Student: The target is a tail protein from Gallibacterium: MTKVKTDNQKTVTLTTKIKRGENTITDIVINKPNVFALKGLKLVDVLNVDVDAITKLLPRVTSPALTEMEIKSLDIVDFTELATSVITFFIKPDQLETA

The starting nanobody is: QVQLVESGGGSVQAGGSLRLSCAASGNIDDVLVMGWFRQAPGKEREGVAALNVLFGFTYYADSVKGRFTVSLDNAKNTVYLQMNSLKPEDTALYYCAATRLFLGSLALLPELYSYWGQGTQVTVSA

Folding the sequences together gives this model.
């Protein structure tokens, strides 16, 4: 669900778990990015869901913070769910919130 | 749930035109991208054209650029695919699809779409 849930955070449940030693990560919290999170990135690339740009952005806004290697290994659906969750913080689609 | 109903398919000779329509209904408020896909016999389903409903960004397969145009009528919740200069290679079952994901450059990947129509056949004779 891509709806805006809270003021500053959204949660994405991965379809493919991430393993870190004994632990598995299934739920990722996306924090609302500030301007500093976009440092070194072009907004046009983020809004175009450029894979390199999103891979650099997600470590800065995820809890637990994902590594670039973990992001590169994601299923494409999970990758796109995470990207959608970040990008919708930038977007305020008045007539679309639900359309 | 989102329901998608395609129409406008048919048979046409090479060089001709068709316009496909896809009417969307149900819980469509969350839909961010609508797209057209096609599948010819023995081939994988491939992305043809897609449109971001918020910003109007459009995406096209290289094989259809300059010939096909995707557009949206927000008042009718209907996406169109205008197909001009049709070729026999365009013969396929054409599907409308929708997603609540923000796809950007990934808009032609069928695995990212959650809602699918039943398809409408387009047949282009030499």
């Amino acid at each position: 669900m891509t709806k805006v849930k809270t003021d500053n955070q959204k949660t994405v449940t991965l379809t493919t778990k991430i393993k870190r030693g004994e632990n598995t990560i299934t739920d990722i919290v996306i924090n609302k990015p500030n301007v500093f999170a976009l440092k070194g990135l072009k907004l046009v690339d983020v809004l175009n869901v450029d894979v390199d740009a999103i891979t650099k952005l997600l470590p800065r806004v995820t809890s637990p913070a994902l590594t670039e290697m973990e992001i590169k290994s994601l299923d494409i659906v999970d990758f796109t769910e995470l990207a959608t969750s970040v990008i919708t913080f930038f977007i305020k689609p008045d007539q679309l919130e639900t359309a | 749930q989102v329901q998608l109903v395609e129409s406008g398919g048919g048979s046409v000779q090479a060089g001709g035109s068709l316009r496909l329509s896809c009417a969307a209904s149900g819980n469509i408020d969350d839909v961010l991208v609508m797209g057209w896909f096609r599948q010819a016999p023995g081939k994988e389903r491939e992305g043809v054209a897609a449109l971001n409903v918020l910003f109007g960004f459009t995406y096209y397969a290289d094989s259809v650029k300059g010939r096909f145009t995707v557009s949206l009528d927000n008042a009718k919740n209907t996406v169109y695919l205008q197909m001009n200069s049709l070729k026999p290679e365009d013969t396929a079952l054409y599907y409308c699809a929708a997603t609540r994901l923000f796809l950007g450059s990934l808009a032609l990947l069928p695995e990212l779409y959650s809602y699918w129509g039943q398809g409408t056949q387009v047949t282009v004779s030499a």

Every structure and every effect on binding here comes from a computer model's assessment of the interface, not from measurement.

Numbering straight along each chain, the first round makes the binder mutations D29S, R100N and S105D. What happens?

Tutor: Beforehand, D29 grazes target L96, R100 forms a salt bridge with target E81, and S105 hydrogen bonds to the backbone of target N48 and V49. The combination is predicted to be beneficial and becomes the parent sequence. The new residues make only light contacts, but binder F55 now rests on target L47, and binder F57 on V44 and L47, while binder F102 and L112 lose some packing. A shift toward CDR2 may explain the gain, though no single mutation can be credited.

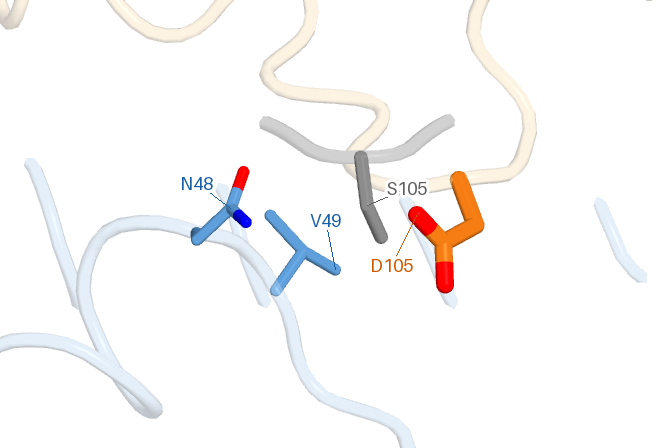
S105D is shown near target N48 and V49, with the old side chain gray, the new one orange and target residues blue. Here and below, any dashes link polar atoms that lie close in one sampled model; the description keeps to bonds found in a majority of the models.

Student: What about F57Q in CDR2?

Tutor: F57 lies against target V44, L47 and N48. Predicted affinity decreases sharply, so the parent sequence stays. The model cannot place this variant reliably, probably because a polar amide substitutes poorly for a ring on this largely hydrophobic patch.

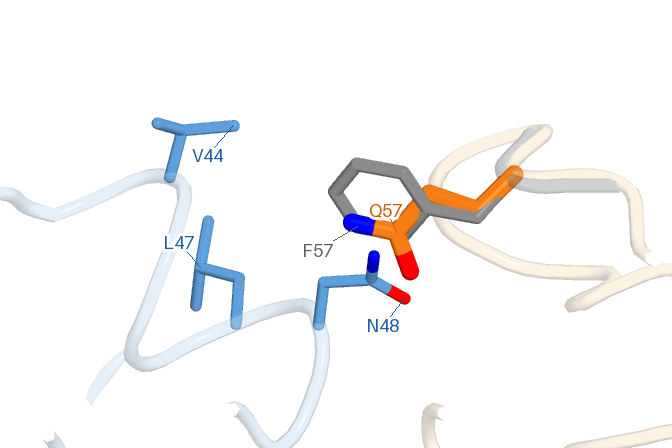
F57Q is overlaid on the parent pose beside target V44, L47 and N48.

Student: How do S29T, Y59A and F102G fare?

Tutor: S29 brushes the target's C-terminal end, and Y59 hydrogen bonds to target N48. F102, in CDR3, sits against target T84, I87 and I91, with a backbone hydrogen bond to T84. The set is strongly disfavored by the calculation and gives no dependable complex. Removing two aromatic side chains plausibly strips away much of the packing.

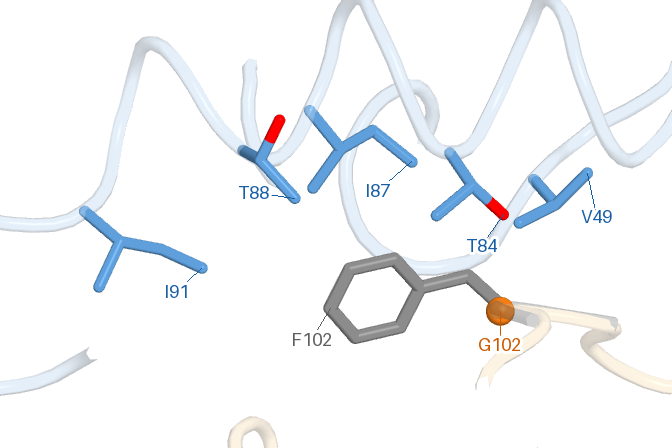
F102G is overlaid on the parent pose with target V49, T84, I87, T88 and I91.

Student: And F57M, L101F and L106R?

Tutor: F57 covers the patch around target V44, L101 meets target T80 and E81, and L106 meets target I76. These mutations are predicted to be highly deleterious, leaving the pose uncertain. Losing the ring or putting a charge beside I76 could each be responsible.

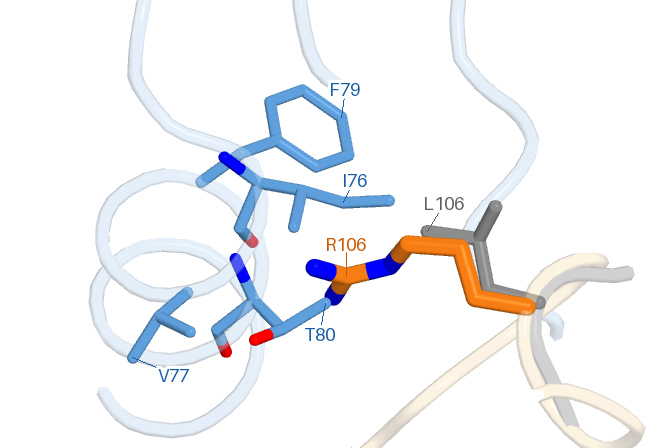
L106R appears on the parent pose near target I76, V77, F79 and T80.

Student: Suppose CDR3 takes L103P, G104Y and L106Y.

Tutor: L103 leans on target T80, G104 skims target N48 and V49, and L106 contacts target I76. There is a large decrease in predicted affinity, with no trustworthy placement. Adding proline while replacing a flexible glycine may distort the loop.

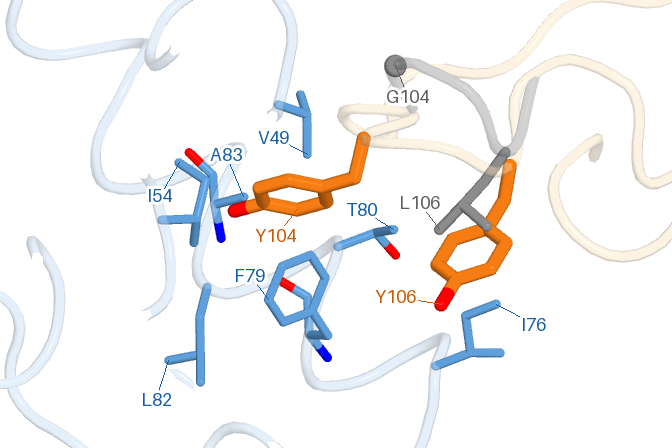
G104Y and L106Y appear on the parent pose among target V49, I54, I76, F79, T80, L82 and A83.

Student: What comes of S29P, F57N and L112Y?

Tutor: S29 is peripheral, F57 covers target V44, L47 and N48, and L112 rests on target I76 and V77. The calculation heavily disfavors the trio and settles on no pose. Another amide at binder position 57 could suffice, so we learn little about the other two.

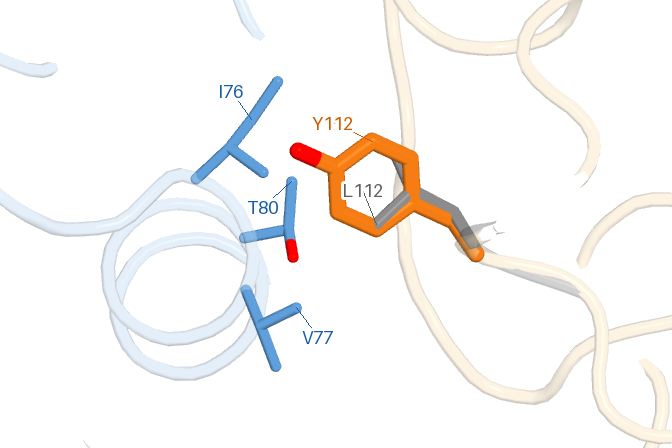
L112Y is overlaid on the parent pose by target I76, V77 and T80.

Student: What does I28L do in CDR1?

Tutor: I28 only just reaches target A99. The mutation is predicted to be neutral and is not kept. Leucine makes the same glancing contact, as seems reasonable for a similar side chain at the rim.

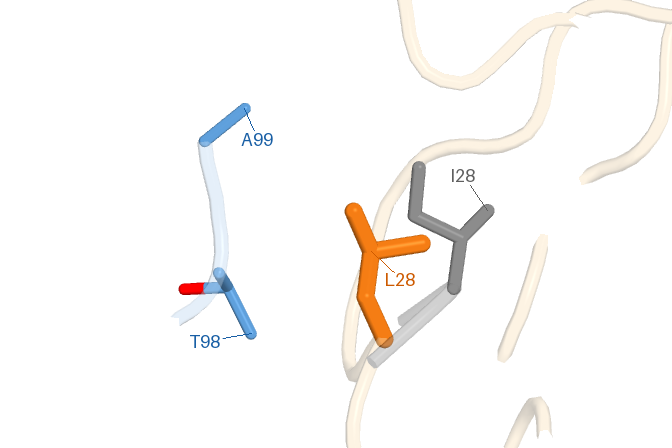
I28L is shown near target T98 and A99.

Student: How about S29D, L32I and F57L?

Tutor: S29 brushes target L96, E97 and A99, L32 grazes target T84, and F57 occupies its patch at target V44 and L47. Predicted affinity falls steeply, and no reliable pose emerges. Hydrophobicity alone may be insufficient at position 57, although the CDR1 mutations cloud that inference.

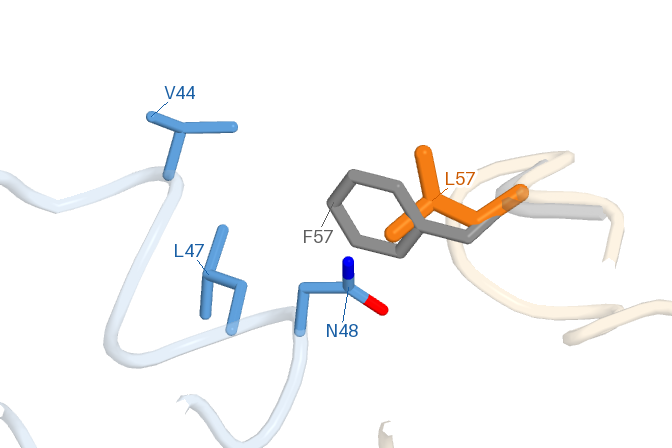
F57L appears on the parent pose against target V44, L47 and N48.

Student: And S29W, F57I and Y59H?

Tutor: S29 sits at the edge, while F57 and Y59 both press on target N48, Y59 adding its hydrogen bond. This round is predicted to be strongly deleterious, with the binding geometry unresolved. Altering both CDR2 aromatics is a plausible cause, but the bulky tryptophan could contribute.

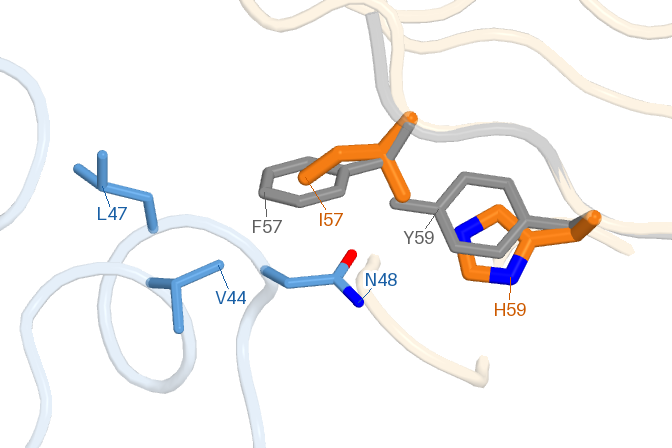
F57I and Y59H are overlaid on the parent pose with target V44, L47 and N48.

Student: What happens with L106F?

Tutor: L106 rests against target I76. Predicted affinity increases, and this becomes the parent sequence. F106 keeps I76 and also reaches target V51 and F79, while binder L54 shifts from target I91 to L96. The larger ring probably fills this hydrophobic site more completely.

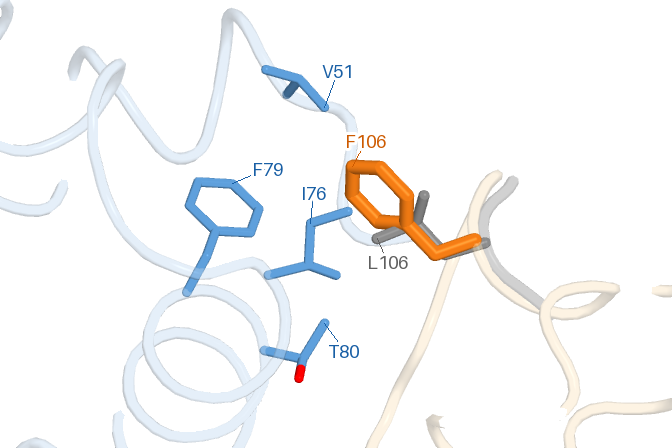
L106F is shown with target V51, I76, F79 and T80.

Student: And V33T?

Tutor: V33, in CDR1, has no consistent contact with the target. Predicted affinity is essentially unchanged, so valine stays. Threonine makes no steady contact either, which may be why it matters little, although binder L54 regains target I91.

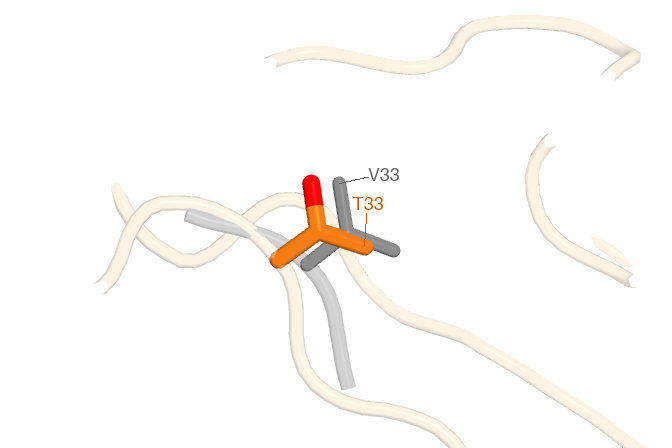
V33T is shown with no target residue close enough to draw.

Student: What about Y59L, G104S and D105N?

Tutor: Y59 hydrogen bonds to target N48, which G104 and D105 touch lightly. The mutations are strongly disfavored by the calculation, and the pose becomes unreliable. Leucine cannot make tyrosine's side-chain hydrogen bonds, and serine may restrict the loop, but these effects cannot be separated.

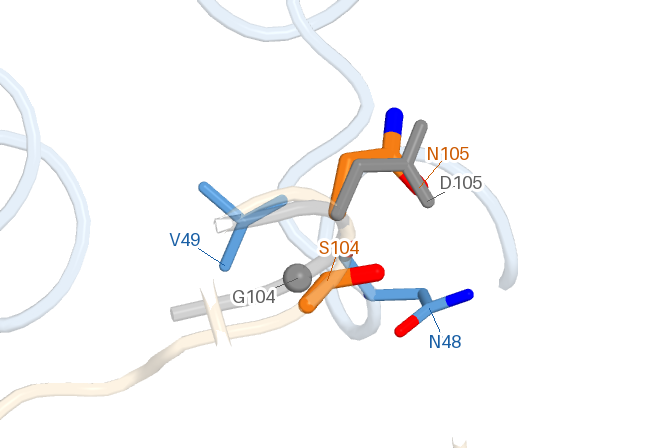
G104S and D105N appear on the parent pose near target N48 and V49.

Student: N100R restores a starting residue. What follows?

Tutor: N100 grazes target T84. The reversal is predicted to be neutral and is not adopted. Arginine likewise just brushes T84, without recovering its salt bridge to target E81, so this position seems to contribute little in the current pose.

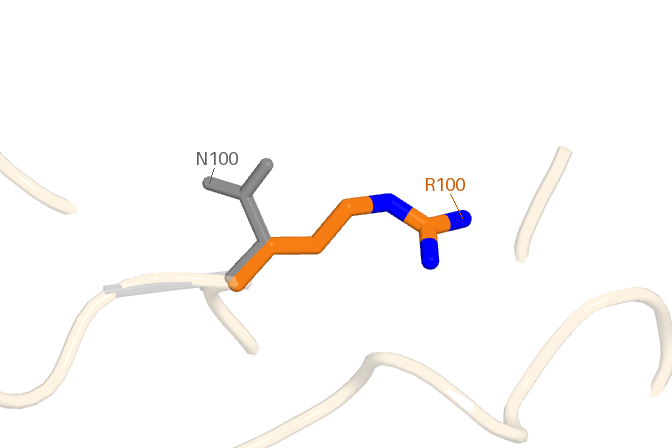
N100R is shown with no target residue near enough to include.

Student: How do L32Q, F57N and F106L turn out?

Tutor: L32 skims target T84, F57 covers target V44, L47 and N48, and F106 meets target V51, I76 and F79. Predicted affinity drops greatly, with no credible pose. The set undoes a favored mutation and again makes position 57 polar, probably weakening both hydrophobic patches.

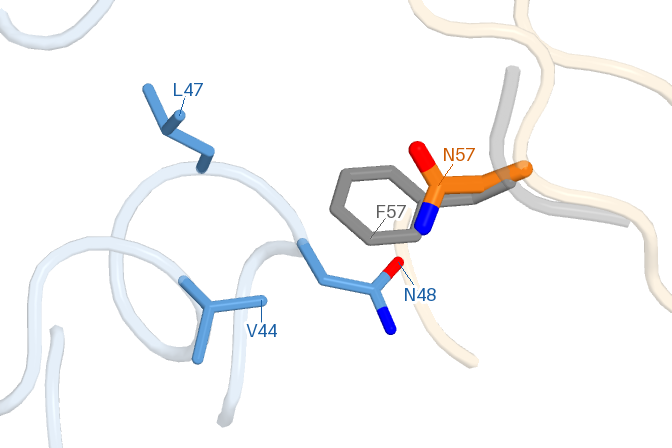
F57N is overlaid on the parent pose beside target V44, L47 and N48.

Student: What does D105P do?

Tutor: D105 lightly touches target N48. The mutation is predicted to be deleterious, so the parent sequence stands. Proline settles against target V49, while binder L54 loses target L96. That loss or backbone strain might outweigh the new packing, but the contacts give no clear answer.

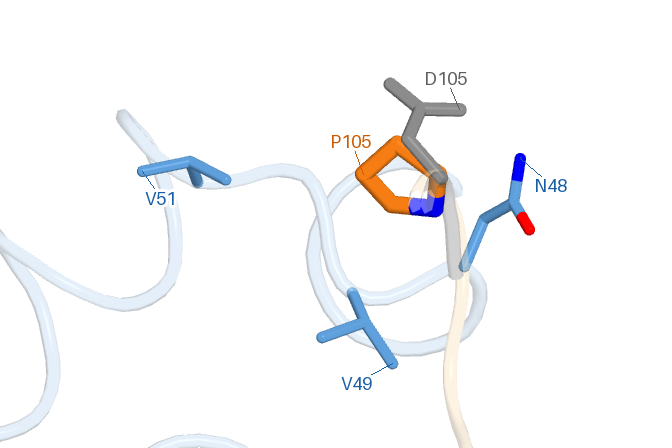
D105P is shown near target N48, V49 and V51.

Student: And L32Y, L54I and D105P together?

Tutor: L32 grazes target T84, L54 rests on target L96, and D105 brushes target N48. This combination is favored by the calculation and becomes the parent sequence. Y32 lies against target T84 and T88, I54 against target I91, and P105 against target V49. Since proline alone is disfavored, the gain presumably depends on one or both of its companions, perhaps through fuller coverage of the target surface from T84 to I91.

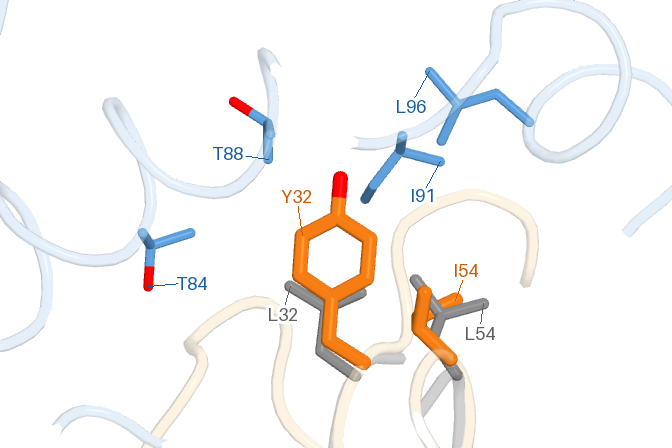
L32Y and L54I are shown with target T84, T88, I91 and L96.

Student: What about I54A, F55A and F106I?

Tutor: I54 contacts target I91, F55 spans target L47, I87 and I91, and F106 meets target V51, I76 and F79. A large decrease in affinity is predicted, with no dependable pose, and the set is dropped. Shrinking all three side chains likely leaves those hydrophobic surfaces poorly covered.

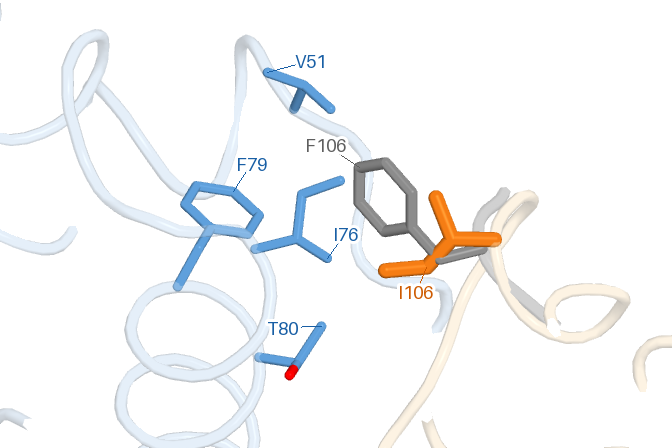
F106I appears on the parent pose by target V51, I76, F79 and T80.

Student: Which design comes out best overall?

Tutor: The one carrying D29S, L32Y, L54I, R100N, S105P and L106F. It is predicted to bind far better than the start, with a confidently modelled interface: QVQLVESGGGSVQAGGSLRLSCAASGNISDVYVMGWFRQAPGKEREGVAALNVIFGFTYYADSVKGRFTVSLDNAKNTVYLQMNSLKPEDTALYYCAATNLFLGPFALLPELYSYWGQGTQVTVSA

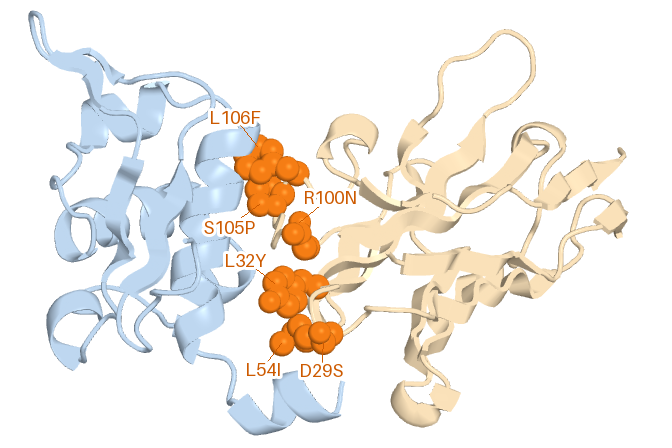
The final complex has the target in pale blue and the binder in pale orange, with side chains that differ from the start as orange spheres.

Student: So what does this target want from a binder?

Tutor: The predictions favor broad hydrophobic and aromatic packing. The clearest evidence supports phenylalanine at binder position 57, over target V44, L47 and N48, and at 106, against target V51, I76 and F79. They also favor keeping binder F55 and F102 around target I87 and I91, and binder Y59 hydrogen bonded to target N48, though these are only changed alongside other residues. Binder Y32, I54 and P105 are favored as a group, while leucines 101, 103 and 112 line the target helix from I76 to E81.

The calculations argue against a polar residue at binder position 57, against proline at 105 by itself and, less certainly, against shrinking the interface aromatics or replacing binder G104. Conservative mutations at binder positions 28 and 33, or restoring arginine at 100, bring no predicted gain.